Designing a nanobody against a Synechococcales nucleotidyl transferase domain protein

A site that mixes exposed hydrophobic side chains with charged ones poses two problems at once: a binder must cover the nonpolar surface closely, and it must offer partners to the charges it takes out of water. Here that site belonged to a polymerase nucleotidyl transferase domain-containing protein from Synechococcales, and the binder was a nanobody.

Target sequence: MVSLLPGEPSGHQNGSMTSTTASKPIEPRLAGMVAGIRQLIPAADVRLFGSRARGDGRADSDVDLLITVPDAWLAQRDRFGLLADLWGAVAQPDLSVDLVLHSSSEVARRAKEPGSLVYEAMREGVLLDGQA

Starting nanobody: QVQLQESGGGLVQAGGSLRLSCAASGSIDSINLADWDRQAPGKQRELVATINSRGTKDYADSVKGRFTISRDNAKNTVYLQMNSLKPEDTAVYYCNAIIRLGIYDFKSYWGQGTQVTVSS

Predicted starting complex, target first:
């Protein structure tokens, strides 16, 4: 199935709050994590991978997120400090979250390397584009 | 007050081994991510190895098969075992870490570096 257009895919119904959802609602804690990440990095893509993306995770399984950021935005920042801030933004009292942060070009390159973490995340992962 | 302290550097002949340690002092909950970087004179700093909280490891191509990163969570310490050392491994090695101080409190830290010199 090919998605037609960007912008407002099924947003013909301007007044409908649920008519445009092309993705299913995600678990509330994950939605909160995505929102926190995007407050720090508005252009971030957030992809869930690991056991939860495969469907074999438990409610208390670790959350594995690949955060992809435009090259130009990331180039001017301390990547290590940014990761620390991101961890603070997604932290949950009873849930471990592991973060992987890459630029768009790094993801494109590593996604072609079988066995790399990014390769597996792109194969099994689910893009979390929950409408916040 | 949290600090990272590197140790284990020194002078070694080519083919030899060294083990670097990076100990986090102070009251911490955990080390979420740790890197070893290195910087040789006149060169840019480069990532050597990384390890996350679950023990997942990654390495620069130039050291794969020779270096091993590991961690001991009980001691809040990260290690870099360096085998089959070459003169081109000569550099100052830095430990960097993201440390969880509390449920919502994460901060990044950098060590002061330890010199590794590999002679022919």
């Amino acid at each position: 199935m090919v998605s037609l257009l960007p912008g407002e895919p099924s947003g013909h119904q301007n007044g409908s709050m649920t008519s445009t959802t092309a993705s299913k609602p995600i678990e509330p804690r994950l939605a909160g994590m995505v929102a926190g990440i995007r407050q720090l990095i508005p252009a971030a893509d957030v992809r869930l991978f690991g056991s939860r993306a495969r469907g074999d995770g438990r409610a208390d399984s670790d959350v594995d997120l690949l955060i992809t950021v435009p090259d130009a935005w990331l180039a001017q920042r301390d990547r290590f400090g940014l990761l620390a801030d991101l961890w603070g933004a997604v932290a949950q009292p009873d849930l471990s979250v592991d973060l992987v942060l890459h630029s768009s070009s790094e993801v494109a390159r590593r996604a072609k390397e079988p066995g790399s973490l990014v390769y597996e995340a792109m194969r099994e992962g689910v893009l979390l584009d929950g409408q916040a | 007050q949290v600090q990272l302290q590197e140790s284990g550097g020194g002078l070694v002949q080519a083919g030899g081994s060294l083990r670097l340690s990076c100990a986090a002092s102070g009251s911490i909950d955990s080390i979420n991510l740790a890197d070893w970087d290195r910087q040789a004179p006149g060169k840019q700093r480069e990532l050597v190895a990384t390890i996350n909280s679950r023990g997942t490891k990654d390495y620069a191509d130039s050291v794969k098969g020779r270096f091993t990163i590991s961690r001991d969570n009980a001691k809040n310490t990260v290690y870099l075992q360096m085998n089959s050392l070459k003169p081109e491994d000569t550099a100052v090695y830095y430990c960097n870490a993201i440390i969880r101080l509390g449920i919502y409190d994460f901060k990044s830290y950098w060590g002061q570096g330890t010199q590794v010199t590999v002679s022919s």

Residues are numbered sequentially along each chain, not by an antibody scheme. At the start, the binder's CDR1 and CDR3 loops covered a target helix bearing Phe80, Ala84 and Trp87, while CDR2 met the target's Asp62, Asp64, Asp98 and Arg110. Each round mutated the best design so far, called the parent, and was judged against it. All structures and binding effects described here were predicted by computation, and none was measured.

1. The first round put methionine in place of Asn32 in CDR1 and valine in place of Ile98 in CDR3. Predicted binding was greatly reduced. Both original residues had rested on target Trp87, with Ile98 also reaching Phe80, Leu83 and Ala84. The variant could not be placed reliably on the target, and this round could not assign the loss to either mutation.

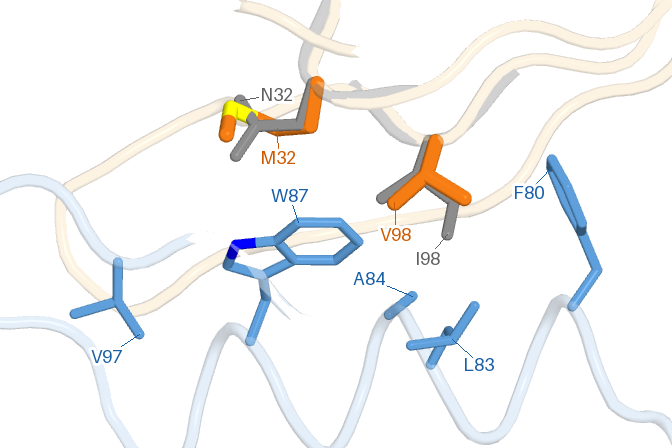
Methionine in place of Asn32 and valine in place of Ile98, overlaid on the parent's pose, with old side chains gray, new ones orange and target residues, including Phe80 and Trp87, blue. Dashes in these pictures mark polar contacts in a single prediction; some don't hold up in repeat predictions, and the text doesn't count them.

2. With tyrosine in place of Asn32 as the only mutation, predicted affinity decreased sharply. Asparagine had lain against target Trp87, whereas the variant had no dependable binding mode. Aromatic rings can stack favorably, but a rigid phenol may not have fitted here.

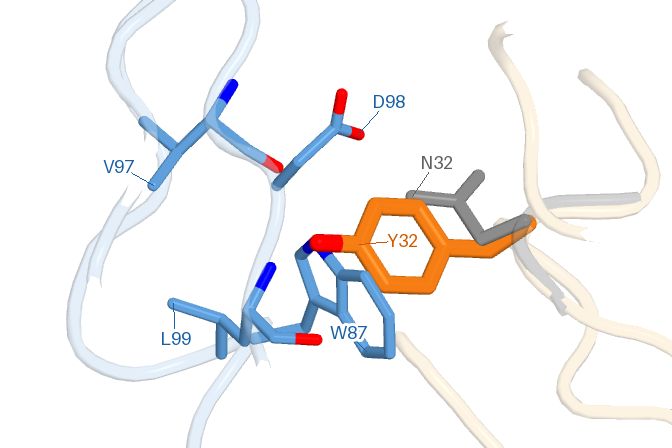
Tyrosine in place of Asn32, overlaid on the parent's pose near target Trp87, Val97 and Asp98.

3. Aspartate in place of Asn96, in CDR3, made predicted binding much weaker. The amide had contacted target Phe80, and no trustworthy complex emerged without it. The two side chains are nearly the same shape, so the cost may have come from holding a charge on a short tether beside a nonpolar ring.

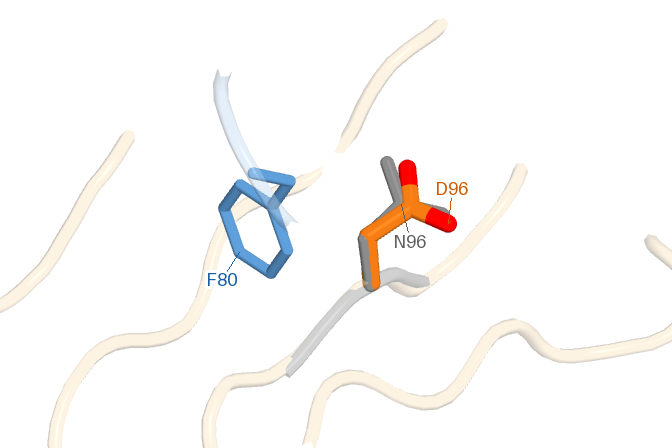
Aspartate in place of Asn96, overlaid on the parent's pose beside target Phe80.

4. Serine in place of Asp58 in CDR2 came with leucine in place of Ile103 in CDR3, and the predicted effect was strongly negative. Asp58 had formed a salt bridge with target Arg110, while Ile103 only grazed target Ala91 and Pro93. Losing the charge pair is a plausible cause, but the mutations were not separated and the new geometry was uncertain.

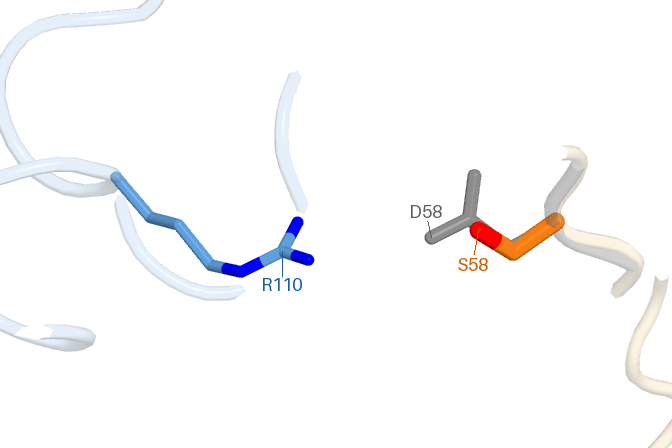
Serine in place of Asp58, overlaid on the parent's pose beside target Arg110.

5. Threonine in place of Ser108, in CDR3, greatly reduced predicted binding. Serine had sat against target Phe80, and the variant's contacts could not be established. Threonine adds a methyl group close to the backbone, which suggests that there was little spare room beside the ring.

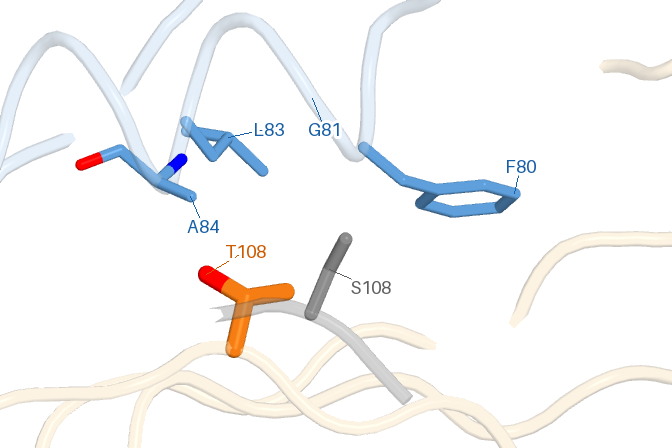
Threonine in place of Ser108, with target Phe80, Gly81, Leu83 and Ala84.

6. This round combined glycine in place of Asn52 in CDR2 with leucine in place of Asn96 and tryptophan in place of Phe106 in CDR3. Predicted binding was far weaker. In the parent, Asn52 had brushed target Asp98, Asn96 had met target Phe80, and Phe106 had covered target Ala84, Trp87, Gly88 and Ala91. With three mutations and no reliable complex, the cause remained open.

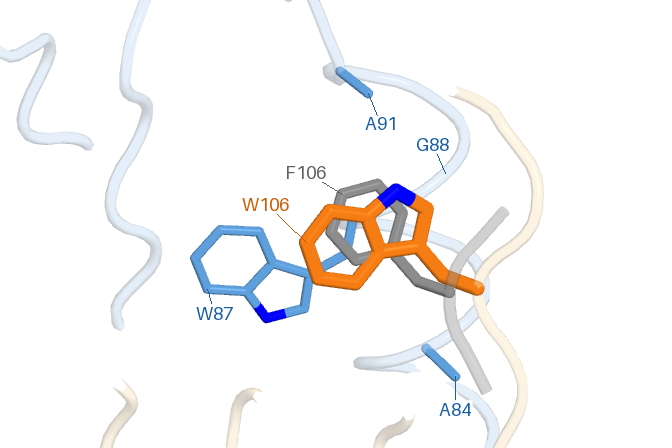
Tryptophan in place of Phe106, with target Ala84, Trp87, Gly88 and Ala91.

7. Leucine in place of Phe106 brought a large decrease in predicted affinity, and the binder's position became uncertain. On the target helix, the small residues Ala84, Gly88 and Ala91 offer a shallow surface beside Trp87. A flat phenyl ring probably covered it better than a shorter, branched side chain could.

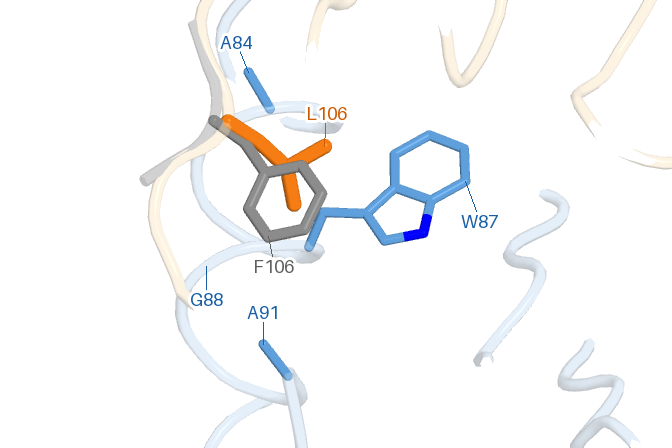
Leucine in place of Phe106, overlaid on the parent's pose against target Ala84, Trp87, Gly88 and Ala91.

8. Valine in place of Ile98 was next tried alone, and predicted binding improved. Valine kept the contacts with target Phe80, Ala84 and Trp87 and gave up the one with Leu83. The contacts alone did not explain the gain, though a smaller side chain may have let the loop settle more easily. This design became the parent, and the loss in round 1 now pointed to Met32 or to the pairing.

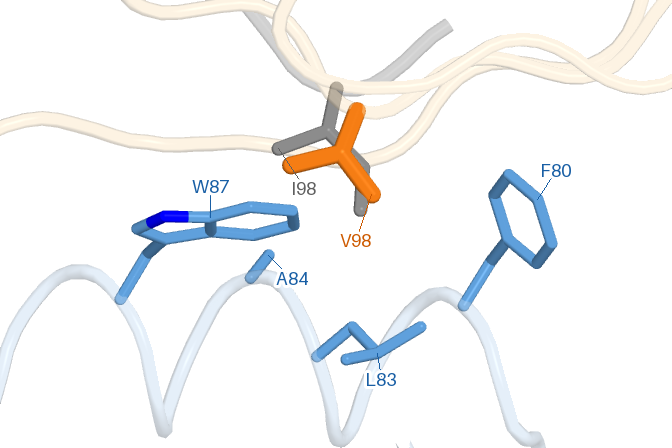
Valine in place of Ile98, with target Phe80, Leu83, Ala84 and Trp87.

9. Phenylalanine in place of Leu33 in CDR1, together with aspartate in place of Ala97 in CDR3, had a strongly negative predicted effect. Leu33 had touched both Phe80 and Trp87 of the target, whereas Ala97 scarcely reached Phe80. No convincing complex was obtained. Crowding by the new ring or burial of the new charge could each have contributed.

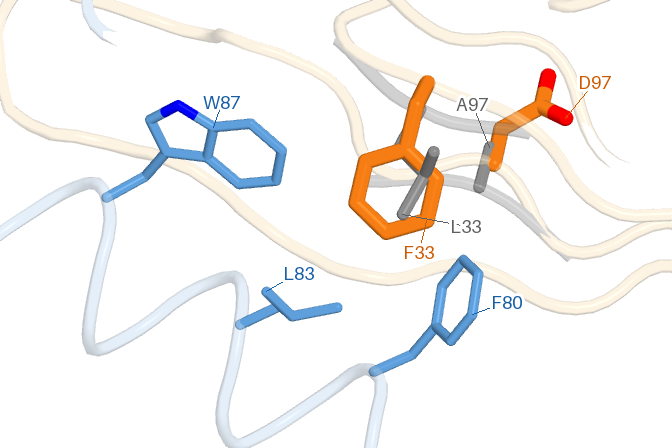
Phenylalanine in place of Leu33 and aspartate in place of Ala97, overlaid on the parent's pose near target Phe80, Leu83 and Trp87.

10. CDR2 received arginine in place of Ser53 and arginine in place of Thr56. Predicted affinity increased. Where Ser53 had hydrogen-bonded to target Asp98, Arg53 formed salt bridges with both Asp62 and Asp98. Arg56 kept threonine's contact with target Leu117 and added a salt bridge to Glu120, and elsewhere binder Lys64 paired with target Glu113. Long cationic side chains appeared to suit this acidic surface, although their separate shares were unknown. Both were carried forward.

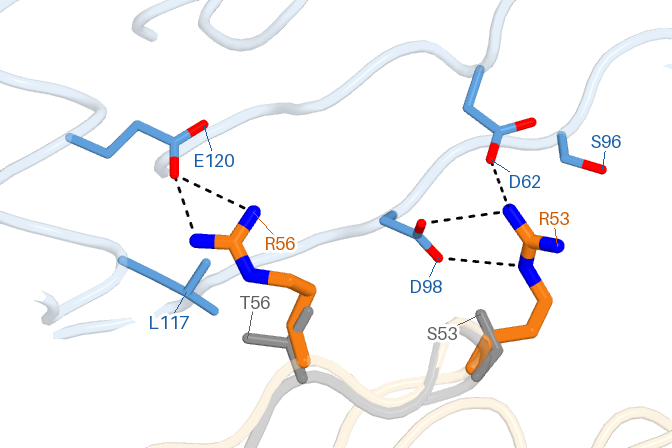
Arginines in place of Ser53 and Thr56, with target Asp62, Asp98, Leu117 and Glu120.

11. With threonine in place of Leu33 and phenylalanine in place of Tyr59 in CDR2, predicted binding was weaker. Thr33 still met target Phe80 and Trp87, and Phe59, like tyrosine, only skimmed target Arg110, so the contacts gave no clear explanation. A small polar residue may have covered the two rings less well than leucine, but the loss of the tyrosine hydroxyl could also have mattered.

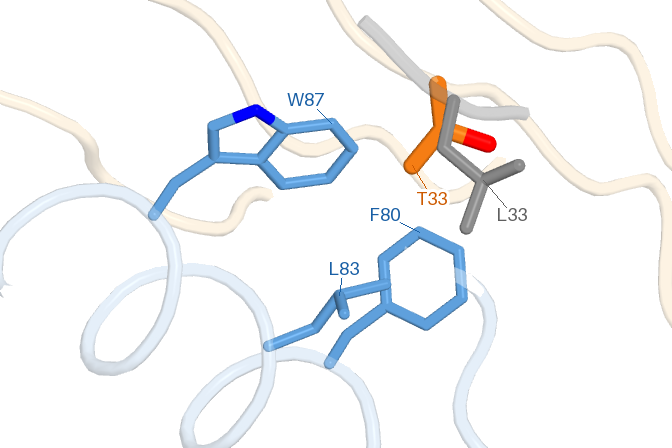
Threonine in place of Leu33, with target Phe80, Leu83 and Trp87.

12. Methionine in place of Asn32, glutamate in place of Asp58 and alanine in place of Ser108 together made predicted binding stronger. In this parent, Asp58 had been only marginally in contact with target Arg110, Ser116 and Leu117. Glutamate, one methylene longer, formed a salt bridge with Arg110, lay against the other two and hydrogen-bonded to the Leu117 backbone. Met32 and Ala108 retained the contacts with target Trp87 and Phe80, respectively. Binder Arg56 also gained a hydrogen bond to the backbone of target Gly115, and framework Trp110 regained contact with target Asp78 and Phe80. Glutamate's reach is an attractive explanation, but no mutation was isolated. All three entered the parent, including the methionine from round 1, whose effect may therefore depend on its surroundings.

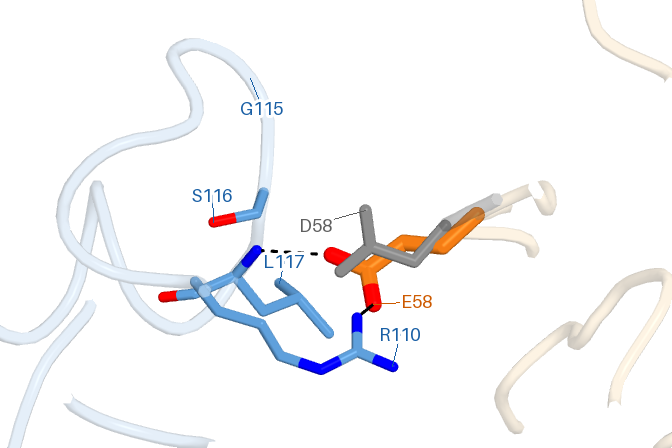
Glutamate in place of Asp58, with target Arg110, Gly115, Ser116 and Leu117.

13. Lysine in place of Arg56 was paired with leucine in place of Val98, and predicted affinity decreased steeply. Lysine stayed against target Leu117 but lost the Glu120 salt bridge and the Gly115 hydrogen bond, suggesting that charge alone could not replace arginine's broad guanidinium group. Leu98 added target Leu83 to valine's contacts, as isoleucine once had, and binder Trp110 lost target Asp78. Either the missing polar bonds or extra bulk against the helix could have been responsible.

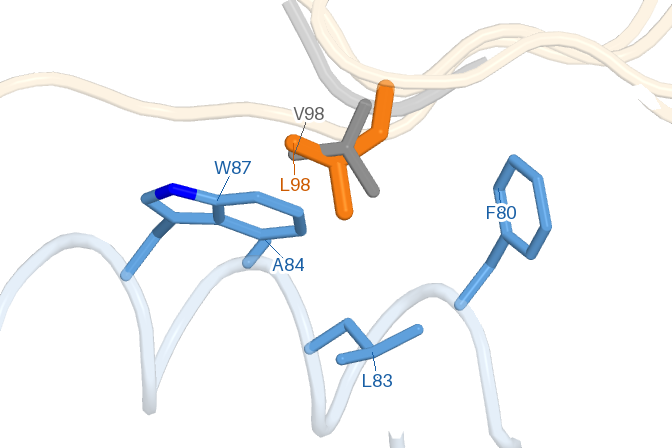
Leucine in place of Val98, with target Phe80, Leu83, Ala84 and Trp87.

14. Proline in place of Arg54 in CDR2 and isoleucine in place of Phe106 left predicted binding much reduced. Arg54 had formed salt bridges with target Asp62 and Asp64, whereas proline merely rested against Asp98. Ile106 kept target Ala84 and Trp87 but no longer reached Gly88 or Ala91. The charged and nonpolar regions both lost contacts, and either loss may have mattered.

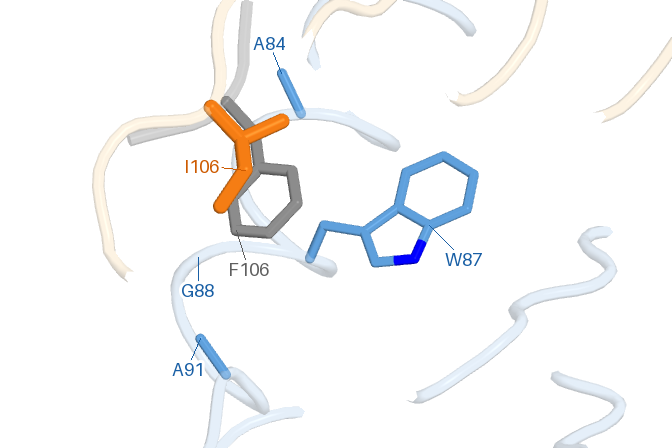
Isoleucine in place of Phe106, with target Ala84, Trp87, Gly88 and Ala91.

15. With glutamate in place of Asn96, predicted binding was essentially unchanged, and the parent was kept. Glu96 still touched target Phe80, while binder Trp110 lost target Asp78 and Phe80 at no evident net cost. The contrast with aspartate in round 3 may reflect a longer chain carrying its charge clear of the ring, or simply a more tolerant parent.

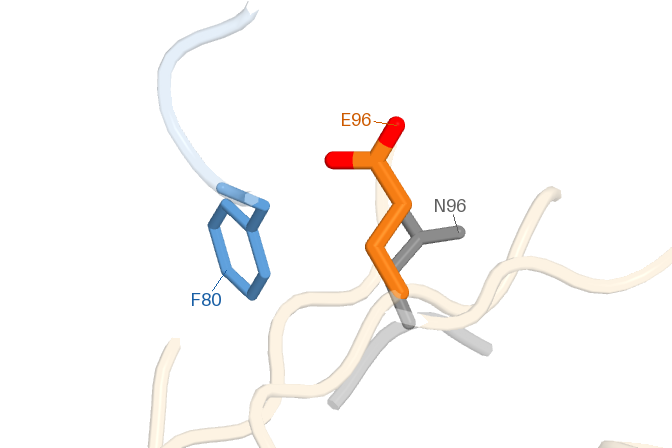
Glutamate in place of Asn96, beside target Phe80.

16. CDR3 received phenylalanine in place of Asn96, proline in place of Ile103 and isoleucine in place of Phe106. The predicted effect was large and negative. Phe96 and Pro103 preserved the contacts with target Phe80 and Pro93, respectively, but Ile106 held only Trp87. Binder Leu33 and Asp35 also parted from target Phe80, and Arg56 lost its bond to target Gly115. Losses in all three loops suggested a wider shift that could not be traced to one mutation.

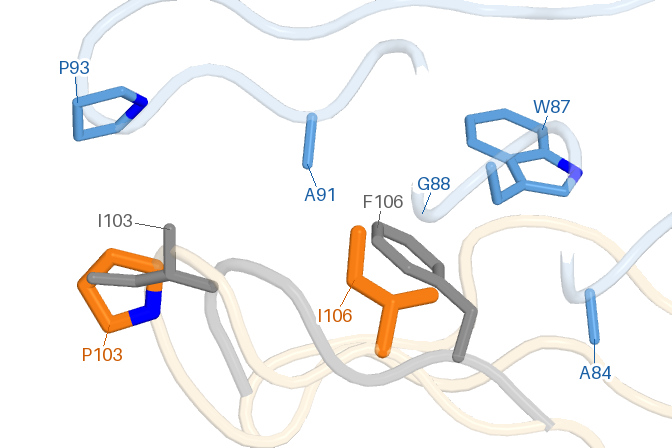
Isoleucine in place of Phe106 and proline in place of Ile103, with target Ala84, Trp87, Gly88, Ala91 and Pro93.

The best design was the one from round 12, with far stronger predicted binding than the start and a confidently modelled interface. It carried Met32, Arg53, Arg56, Glu58, Val98 and Ala108.

Final nanobody: QVQLQESGGGLVQAGGSLRLSCAASGSIDSIMLADWDRQAPGKQRELVATINRRGRKEYADSVKGRFTISRDNAKNTVYLQMNSLKPEDTAVYYCNAVIRLGIYDFKAYWGQGTQVTVSS

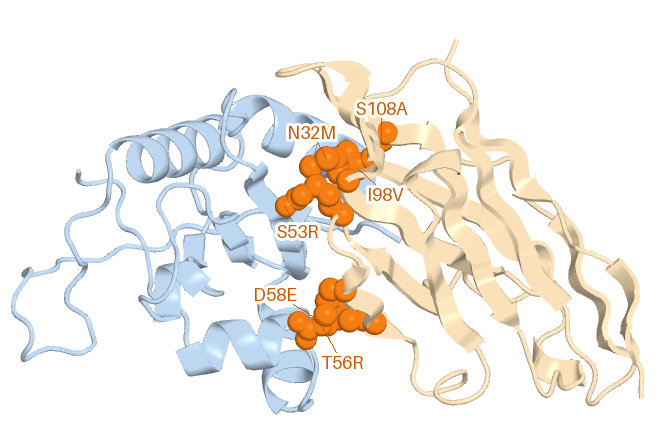
The final complex, with the target pale blue, the binder pale orange and the side chains that differ from the start as orange spheres.

Over the target's Phe80 and Trp87, the predictions favored a closely fitted, mostly nonpolar cover: leucine at binder position 33, compact valine at 98, a small residue at 108 and phenylalanine at 106. Every variant that replaced Phe106 had much weaker predicted binding, although only leucine was tested alone. Binder Met32 and Asn96 completed this cover, and Ile103 and Tyr104 extended it to target Pro93.

For the charged region, the predictions favored long, complementary side chains in CDR2: arginines at 53 and 54 facing the target's aspartates, arginine at 56 reaching target Glu120, and glutamate at 58 reaching target Arg110. Much of that evidence came from combined mutations. Single mutations argued against tyrosine at binder position 32, aspartate at 96 and threonine at 108, so even modest changes of size or charge beside the target's aromatic rings could carry a large predicted cost.